The target is a putative endopeptidase with this sequence: MAVRTTSRTNAALTRILRSAIIIGALTAGAFASTTAGASAQPLAAPSQSTHVQQVAFYSSAGSQAVGAAESKVGAPYVWGATGPSSFDCSGLVQWAYAQAGVSIPRTTYAQEAGGVPVSRGDLQPGDLVLYYGGDHVGIYAGNGTVVHAPTSGQSVTYAPVDSMPFHAARRY

The starting design is a 69-residue minibinder: MYDVFIDYKGLEFLFPAYKWKGEYVIPSNTYIILNGEVKDAAEVAKDKGITEEDVIKLRKIVMEHLENQ

The two are predicted to dock like this:
Amino acid sequence: MAVRTTSRTNAALTRILRSAIIIGALTAGAFASTTAGASAQPLAAPSQSTHVQQVAFYSSAGSQAVGAAESKVGAPYVWGATGPSSFDCSGLVQWAYAQAGVSIPRTTYAQEAGGVPVSRGDLQPGDLVLYYGGDHVGIYAGNGTVVHAPTSGQSVTYAPVDSMPFHAARRY
Amino acid sequence: MYDVFIDYKGLEFLFPAYKWKGEYVIPSNTYIILNGEVKDAAEVAKDKGITEEDVIKLRKIVMEHLENQ
């Protein structure tokens, strides 16, 4: 049986095909999505905690998700895994947010389609950071770092936020 | 940016590849093209008997192909 390899560069074509993935993933996934959990609440609530006062309503789930993802540093990357003992990149993110009571989609492109867009300069702990045109995802852990499941043969780990080419960020 | 296509076990795989800081990188996501649509391989390929060991093998082949161009 012959394995045939071809290569091409066509970012526009790739993005068109990936848009079809996002649509399919949203309709085929049995998401009990709670995107309403990322509500646009005013940040004016009187703060009893210095950490969450400006974004308490969003960063509370995000802070919990970061903590959950960090608890899995050292867990192996396994293609298609969604936890609790092994993960792929979007599976780690999905699992981490599930620990915070927030359901998010399974795939990176569906994760990019949800949430609220965040600029690179406005990253906060818990934000999803998408890399390589949307082909990889991690969770911003603060202090210029992300936690992510990198690839086969590696484990969940920290990385500098700028160690990979930034594509987009989302806040759930 | 590169798109690398490989036929394996009757499926057409798509591996996005990037040149980043002088080196080729294959991000963790793997895709399959079915009926002209690109799908996340992790969602569909397991039902078709594709294992992580298969994905690791294919990623190695893609990397060798890129490095030997």
């Amino acid at each position: 049986m012959a394995v045939r390899t071809t290569s091409r560069t066509n970012a526009a074509l790739t993005r068109i095909l990936r848009s079809a993935i996002i649509i399919g993933a949203l309709t085929a996934g049995a998401f009990a999505s709670t995107t309403a959990g990322a509500s646009a609440q005013p940040l004016a609530a009187p703060s009893q905690s210095t950490h969450v006062q400006q974004v308490a309503f969003y960063s509370s789930a995000g802070s919990q998700a970061v903590g959950a993802a960090e608890s899995k540093v050292g867990a192996p990357y396994v293609w298609g895994a969604t936890g609790p003992s092994s993960f792929d990149c979007s599976g780690l993110v999905q699992w981490a947010y599930a620990q915070a009571g927030v359901s998010i989609p399974r795939t990176t492109y569906a994760q990019e389609a949800g949430g609220v867009p965040v600029s690179r300069g406005d990253l906060q702990p818990g934000d999803l950071v998408l890399y390589y045109g949307g082909d990889h995802v991690g969770i911003y852990a603060g202090n210029g770092t992300v936690v992510h499941a990198p690839t086969s043969g590696q484990s969940v780990t920290y990385a500098p936020v700028d160690s990979m080419p930034f594509h987009a960020a989302r806040r759930y | 940016m590169y798109d690398v296509f490989i036929d394996y076990k009757g499926l057409e795989f798509l591996f996005p590849a990037y040149k980043w800081k002088g080196e080729y990188v294959i991000p963790s996501n793997t895709y399959i093209i079915l009926n002209g649509e690109v799908k996340d391989a992790a969602e569909v390929a397991k039902d078709k008997g594709i294992t992580e060991e298969d994905v690791i093998k294919l990623r190695k082949i893609v990397m060798e192909h890129l490095e030997n161009q």

The binder's first strand runs alongside the target's N-terminal strand. Its central strands and the loop around position 28 meet target Tyr132, Asp135 and Thr108, while its helices gather around target Trp79. All structures and binding effects here are computed predictions, with no measurement behind them. Each trial edits the parent sequence, meaning the best binder so far.

## Trial 1: Position 38

Proline goes in place of Val38, a fifth-strand residue resting against target Leu17. Predicted affinity is higher, and the edit is carried forward. Pro38 makes no consistent target contact in this model, so the contacts don't explain the gain. Its ring may help by restraining the local backbone.

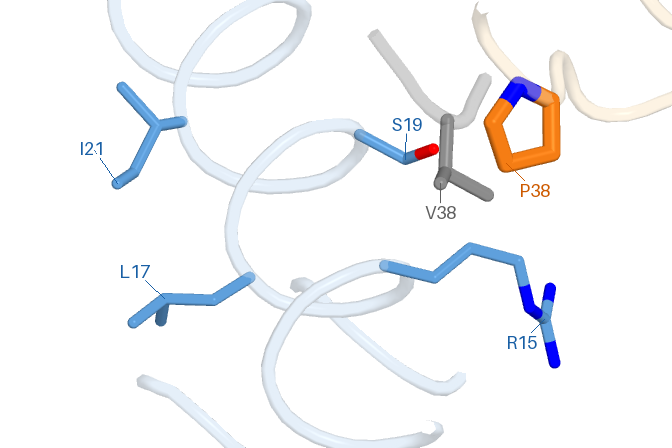
Proline (orange) in place of binder Val38 (gray), with target Arg15, Leu17, Ser19 and Ile21 in blue. Here and below, any dashes link polar atoms that lie close in one sampled model; a bond that most other predictions lack is treated as absent in the text.

## Trial 2: Position 29

Next comes histidine in place of Asn29, a loop residue that hydrogen-bonds to target Thr108 and the backbone of target Asp135. This is expected to hurt badly, so Asn29 stays. The variant cannot be placed reliably on the target, perhaps because the ring is too bulky for this polar niche.

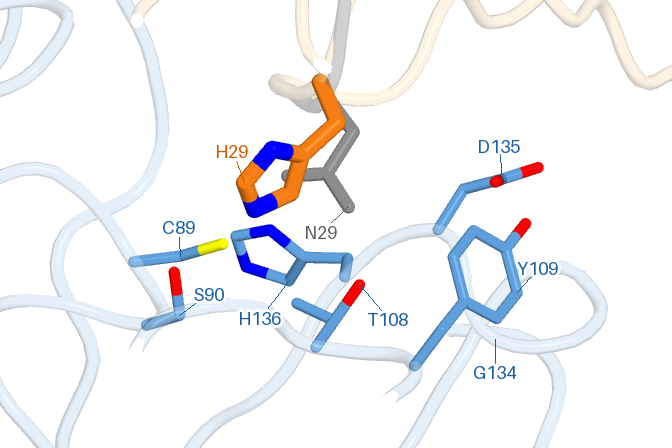
Histidine in place of Asn29, with target Thr108, Asp135 and His136.

## Trial 3: Position 42

The first helix receives valine in place of Ala42, which only grazes target Trp79, Gly80, Asp88 and Arg106. The variant is superior by the score and becomes the parent sequence. Val42 sits against target Trp79 and Arg106, so its extra methyl groups probably fill space that alanine leaves open.

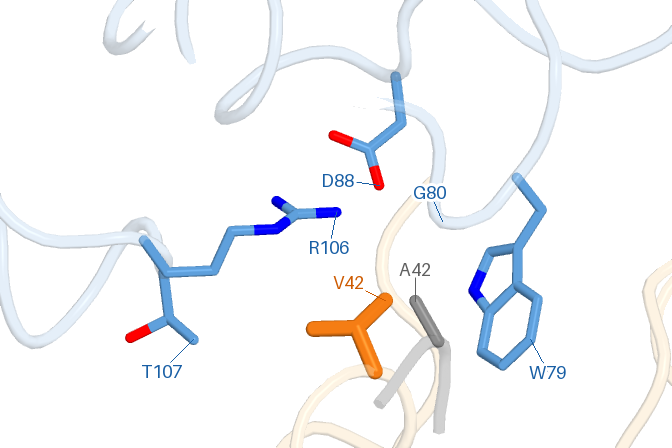
Valine in place of Ala42, with target Trp79, Asp88 and Arg106.

## Trial 4: Position 65

Asparagine goes in place of His65, which reaches from the second helix to touch target Val3 and hydrogen-bond to target Thr5. Predicted affinity is essentially unchanged, and the parent sequence stands. Asn65 makes the same contacts, suggesting that an amide can do the ring's job.

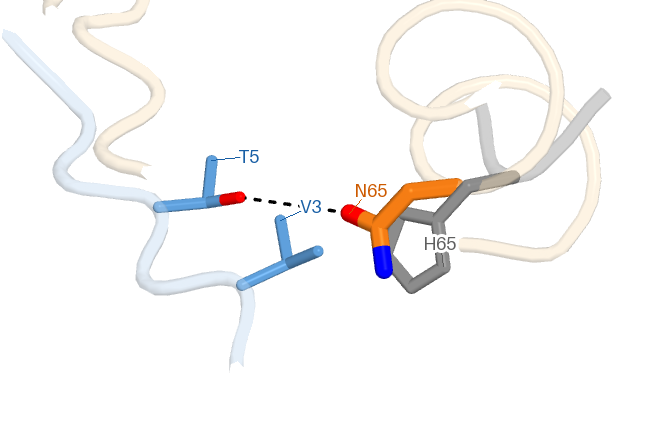
Asparagine in place of His65, beside target Val3 and Thr5.

## Trial 5: Positions 5, 31, 43 and 57

This trial puts arginine in place of Phe5, phenylalanine in place of Tyr31, glutamine in place of Glu43 and glutamate in place of Lys57. Phe5 pairs with target Arg4, Tyr31 touches target Tyr109 and hydrogen-bonds to target Asp135, and Glu43 leans on target Thr107. Lys57 has no regular partner.

Together the edits are expected to hurt considerably, and none is kept. Arg5 preserves the pairing and Glu57 stays unengaged, but Phe31 lacks the hydroxyl for its hydrogen bond and Gln43 leaves target Thr107. Either loss could matter, as could the new positive charge beside target Arg4.

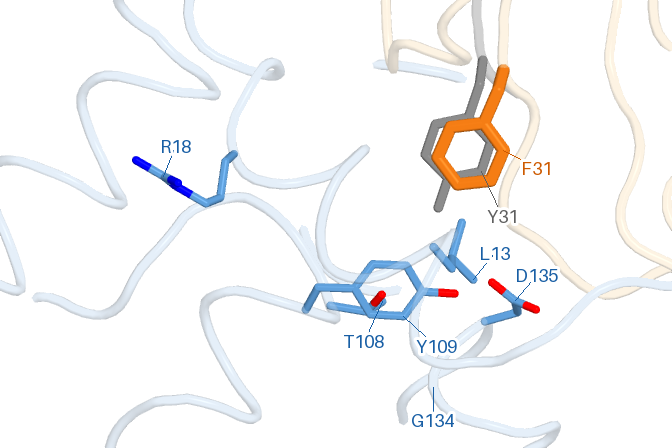
Phenylalanine in place of Tyr31, with target Tyr109 and Asp135.

## Trial 6: Position 3

Here glutamate goes in place of Asp3, a first-strand residue that shares a backbone hydrogen bond with target Thr6 and a salt bridge with target Arg8. The variant is level by the score and is not adopted. Glu3 retains both bonds and also reaches target Arg15. That extra salt bridge may be worth little because water competes for the charges.

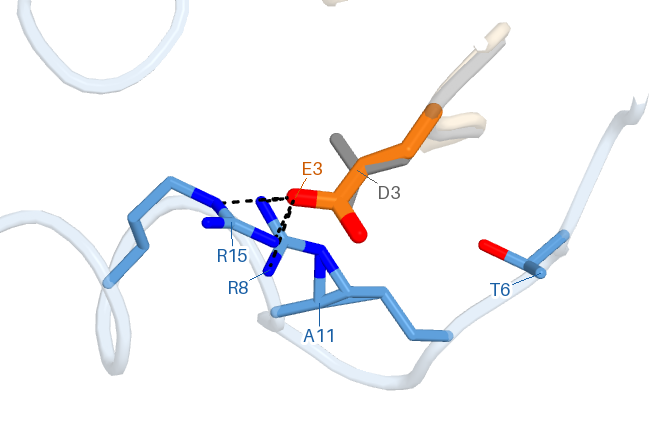
Glutamate in place of Asp3, with target Thr6, Arg8 and Arg15.

## Trial 7: Position 29

Threonine goes in place of Asn29, the loop residue bridging target Thr108 and Asp135. No real change in affinity is predicted, so the parent sequence is retained. Thr29 hydrogen-bonds to the same partners. Set beside histidine, this suggests that the site accepts compact polar side chains.

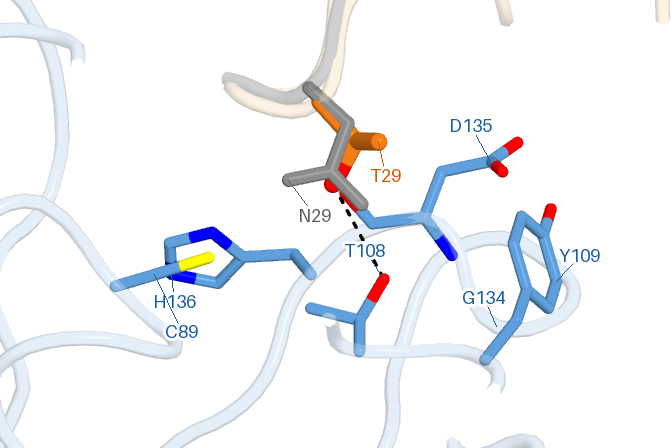
Threonine in place of Asn29, with target Thr108 and Asp135.

## Trial 8: Position 21

The edit is arginine in place of Lys21, a loop residue with no persistent target contact. It is expected neither to help nor to hurt, and is left out. Arg21 merely brushes target Asp162 and Ser163, so this position is probably too peripheral for a like-charged swap to matter.

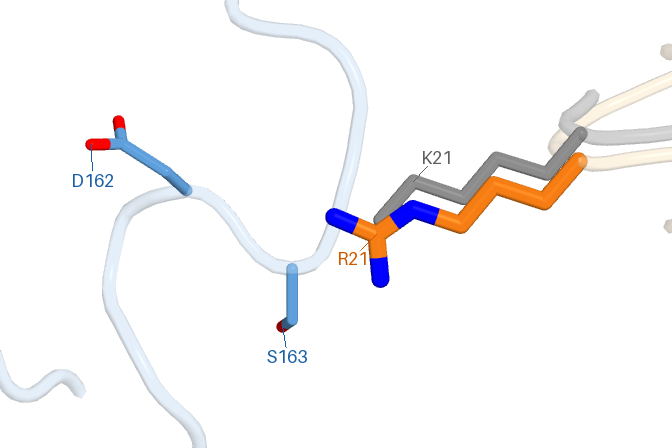
Arginine in place of Lys21, near target Asp162 and Ser163.

## Trial 9: Positions 2, 5, 16 and 43

This variant has phenylalanine in place of Tyr2, tyrosine in place of Phe5, isoleucine in place of Pro16 and aspartate in place of Glu43. The old residues touch target Thr5, Arg4, Asp135 and Thr107, respectively.

Predicted affinity is lower, and the set is dropped. Phe2 and Tyr5 keep their partners, with Phe2 adding target Ser7. Ile16 switches to target Arg18 and Asp43 to a hydrogen bond with target Tyr109, while binder Asp7 loses its salt bridge to target Arg4. These shifts may explain the decline, though no single edit can be blamed.

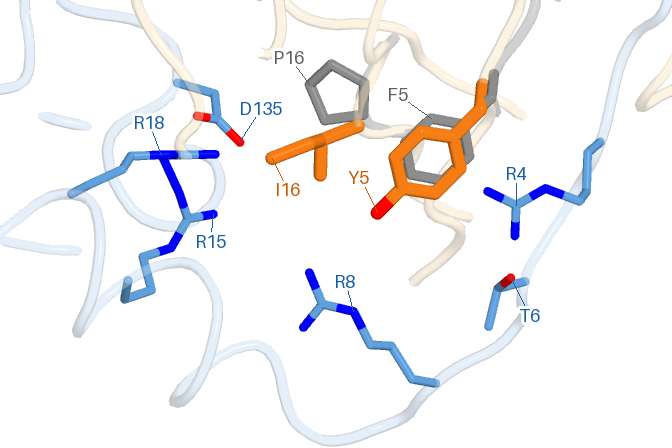
Tyrosine in place of Phe5 and isoleucine in place of Pro16, with target Arg4, Arg18 and Asp135.

## Trial 10: Positions 41, 43, 52 and 69

The edits are lysine in place of Ala41, leucine in place of Glu43, histidine in place of Glu52 and serine in place of Gln69. Ala41 touches target Trp79, Glu43 target Thr107 and Glu52 target Val78, while Gln69 skims target Thr5.

The result is far inferior by the score and is discarded. Yet Lys41 gains a salt bridge to target Asp88, and His52 spreads over target Tyr77, Val78, Trp79 and Ser152. Leu43 and Ser69 both disengage. Losing the contact with target Thr107 is a plausible cause, but this trial doesn't isolate it.

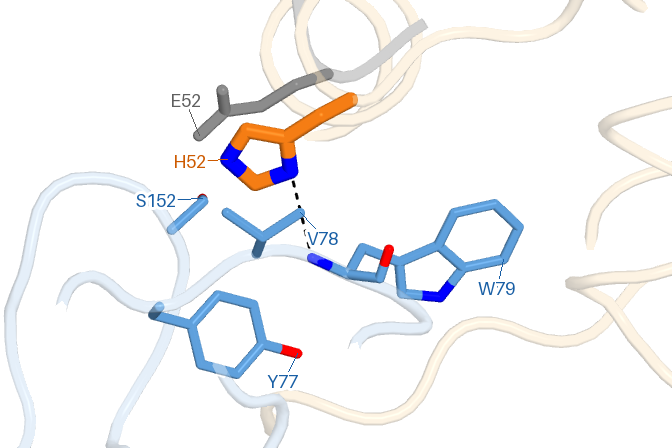
Histidine in place of Glu52, with target Tyr77, Val78, Trp79 and Ser152.

## Trial 11: Position 6

Valine goes in place of Ile6, which lies in the first strand against target Met1 and Val3. Predicted affinity holds about steady, and Ile6 remains. Val6 reaches the same residues, so the missing carbon seems dispensable in this hydrophobic patch.

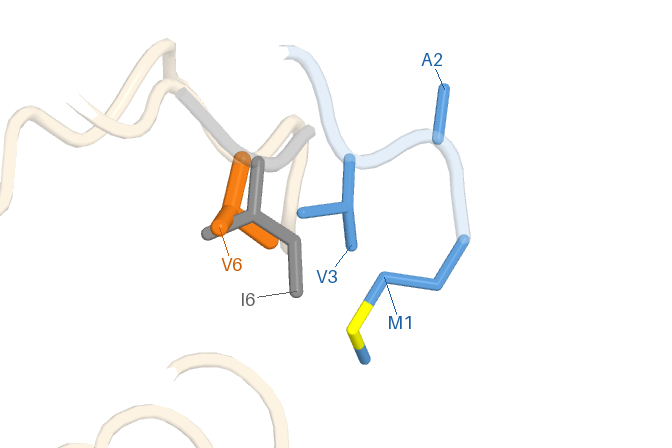
Valine in place of Ile6, with target Met1, Ala2 and Val3.

## Trial 12: Position 52

The second helix receives aspartate in place of Glu52, which touches target Val78. By the score this is roughly a tie, leaving the parent sequence as it is. Asp52 adds contact with target Trp79 and a hydrogen bond to its backbone. Any benefit may be offset in the binder's loop, where Ser28 changes partners and Asn29 loses a hydrogen bond to target Asp135.

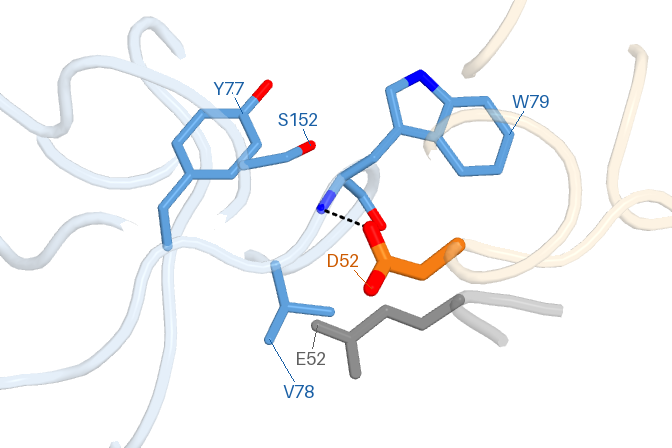
Aspartate in place of Glu52, beside target Val78 and Trp79.

## Trial 13: Position 59

Further along that helix, glutamate goes in place of Arg59, which hydrogen-bonds to target Thr151. The edit is expected to hurt and is not kept. Glu59 only just reaches target Ser152. A shorter side chain of opposite charge probably cannot replace arginine as a hydrogen-bond donor to this target loop.

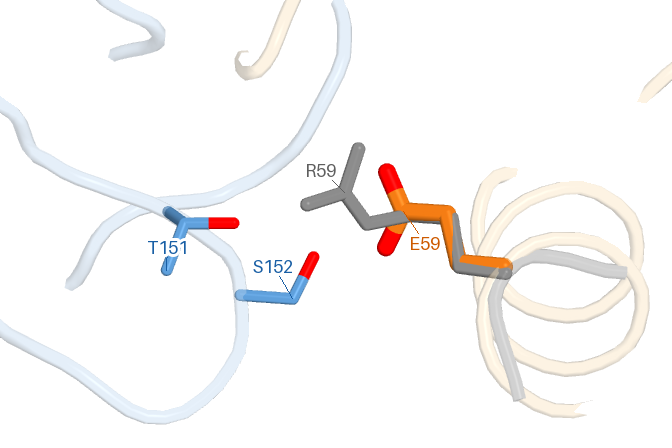
Glutamate in place of Arg59, with target Thr151 and Ser152.

## Trial 14: Positions 3, 29, 52 and 65

This trial puts glutamate in place of Asp3, threonine in place of Asn29, aspartate in place of Glu52 and asparagine in place of His65. Asp3 contacts target Thr6 and Arg8, Asn29 target Thr108 and Asp135, Glu52 target Val78, and His65 target Val3 and Thr5.

Predicted affinity is higher, and all four edits enter the parent sequence, although each was neutral alone. The new residues keep those partners, and Asp52 again hydrogen-bonds to the backbone of target Trp79. Binder Ser28 trades its hydrogen bond with target His136 for bonds to target Tyr77 and Cys89, and binder Trp20 picks up target Tyr132. Small benefits may be adding up, with no one edit deserving the credit.

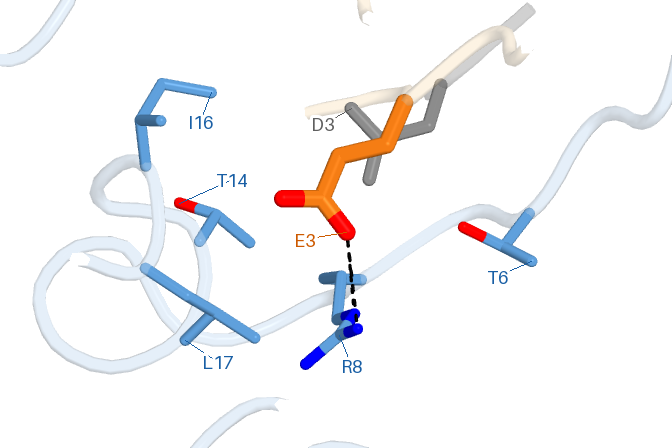
Glutamate in place of Asp3, with target Thr6, Arg8 and Thr14.

## Trial 15: Position 43

Arginine goes in place of Glu43, the first-helix residue lying against target Thr107. Predicted affinity is much lower, so Glu43 stays. Arg43 finds no stable partner, and repulsion from target Arg106 may contribute. Glutamine, aspartate and leucine also lost the target Thr107 contact, which suggests that both glutamate's length and its charge matter, though only arginine is tested alone.

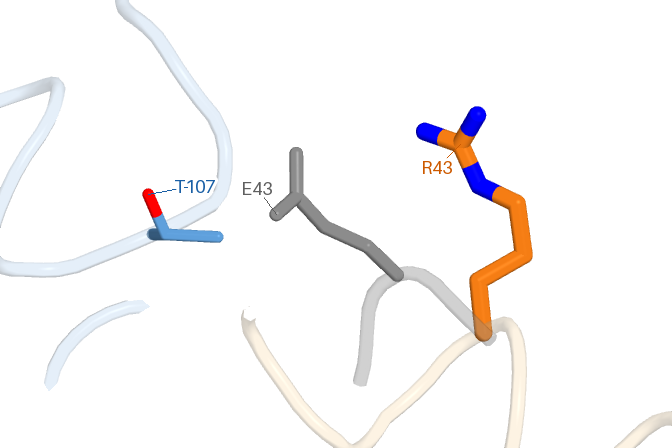
Arginine in place of Glu43, with target Thr107.

## Trial 16: Positions 5, 14, 27 and 61

The variant carries asparagine in place of Phe5, glutamine in place of both Leu14 and Pro27, and valine in place of Ile61. Phe5 lies along target Arg4, Pro27 against target Tyr132 and Asp135, and Ile61 against target Met1. Leu14 makes no lasting target contact.

The combination is far inferior by the score and is set aside. No dependable bound arrangement emerges, so there are no new contacts to interpret. Replacing nonpolar residues with amides may disturb the binder's fold as well as its interface.

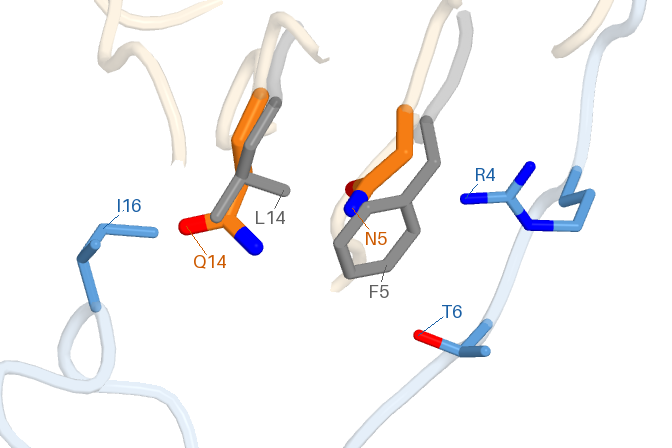
Asparagine in place of Phe5 and glutamine in place of Leu14, overlaid on the parent sequence's pose, with target Arg4, Thr6 and Ile16.

## Trial 17: Positions 25, 37, 40 and 59

Here tyrosine goes in place of both Val25 and Glu37, threonine in place of Asp40 and valine in place of Arg59. Val25 touches target Tyr132, Glu37 grazes target Arg18 and Ala20, Asp40 meets target Thr107, and Arg59 now hydrogen-bonds to target Tyr77 and Ser152.

These edits are expected to hurt severely, and none is carried forward. The binder's placement becomes uncertain. Tyr25 might crowd target Tyr132, and Val59 cannot make side-chain hydrogen bonds, but the causes cannot be separated.

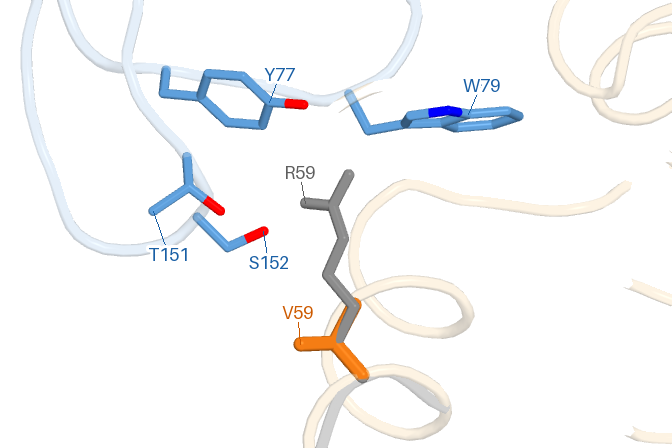
Valine in place of Arg59, overlaid on the parent sequence's pose, with target Tyr77, Trp79, Thr151 and Ser152.

## The final design

The best design overall comes from trial 14: MYEVFIDYKGLEFLFPAYKWKGEYVIPSTTYIILNGEPKDAVEVAKDKGITDEDVIKLRKIVMENLENQ

It differs from the start by Glu3, Thr29, Pro38, Val42, Asp52 and Asn65. Its predicted affinity is far higher, and its interface is modelled with confidence. In this complex Pro38 does touch the target, at Leu17 and Arg18.

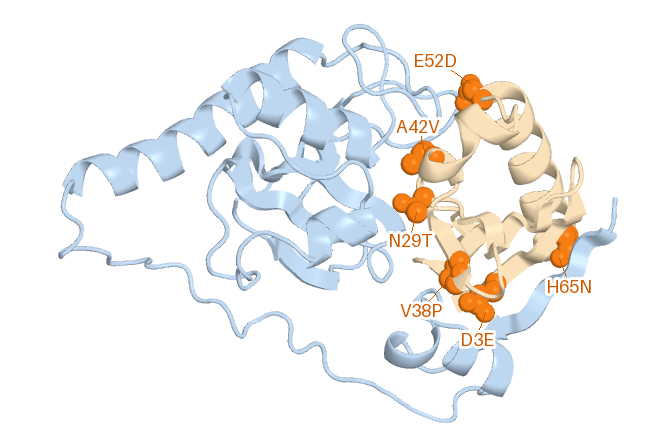
The whole final complex, with the target pale blue, the binder pale orange and the side chains that differ from the start as orange spheres.

## What this target wants

The predictions favor a binder strand that pairs with the target's N-terminal strand through the backbone of binder positions 1, 3, 5 and 7. Acids at 3 and 7 complement target Arg8 and Arg4, and either isoleucine or valine serves at 6.

Around target Tyr132 and Asp135, the best model uses packing from binder Trp20, Val25 and Pro27 and hydrogen bonds from binder Tyr18 and Tyr31. Position 29 suits a compact polar residue such as threonine or asparagine.

Target Trp79 is best met by nonpolar side chains at binder 42, 45, 50 and 55, with valine preferred to alanine at 42. The predictions also favor proline at 38, glutamate at 43 against target Thr107, and a long hydrogen-bond donor, arginine, at 59.

They argue against histidine at 29, charge reversal at 43 or 59, and batches of edits that give up established contacts, even when new ones appear elsewhere.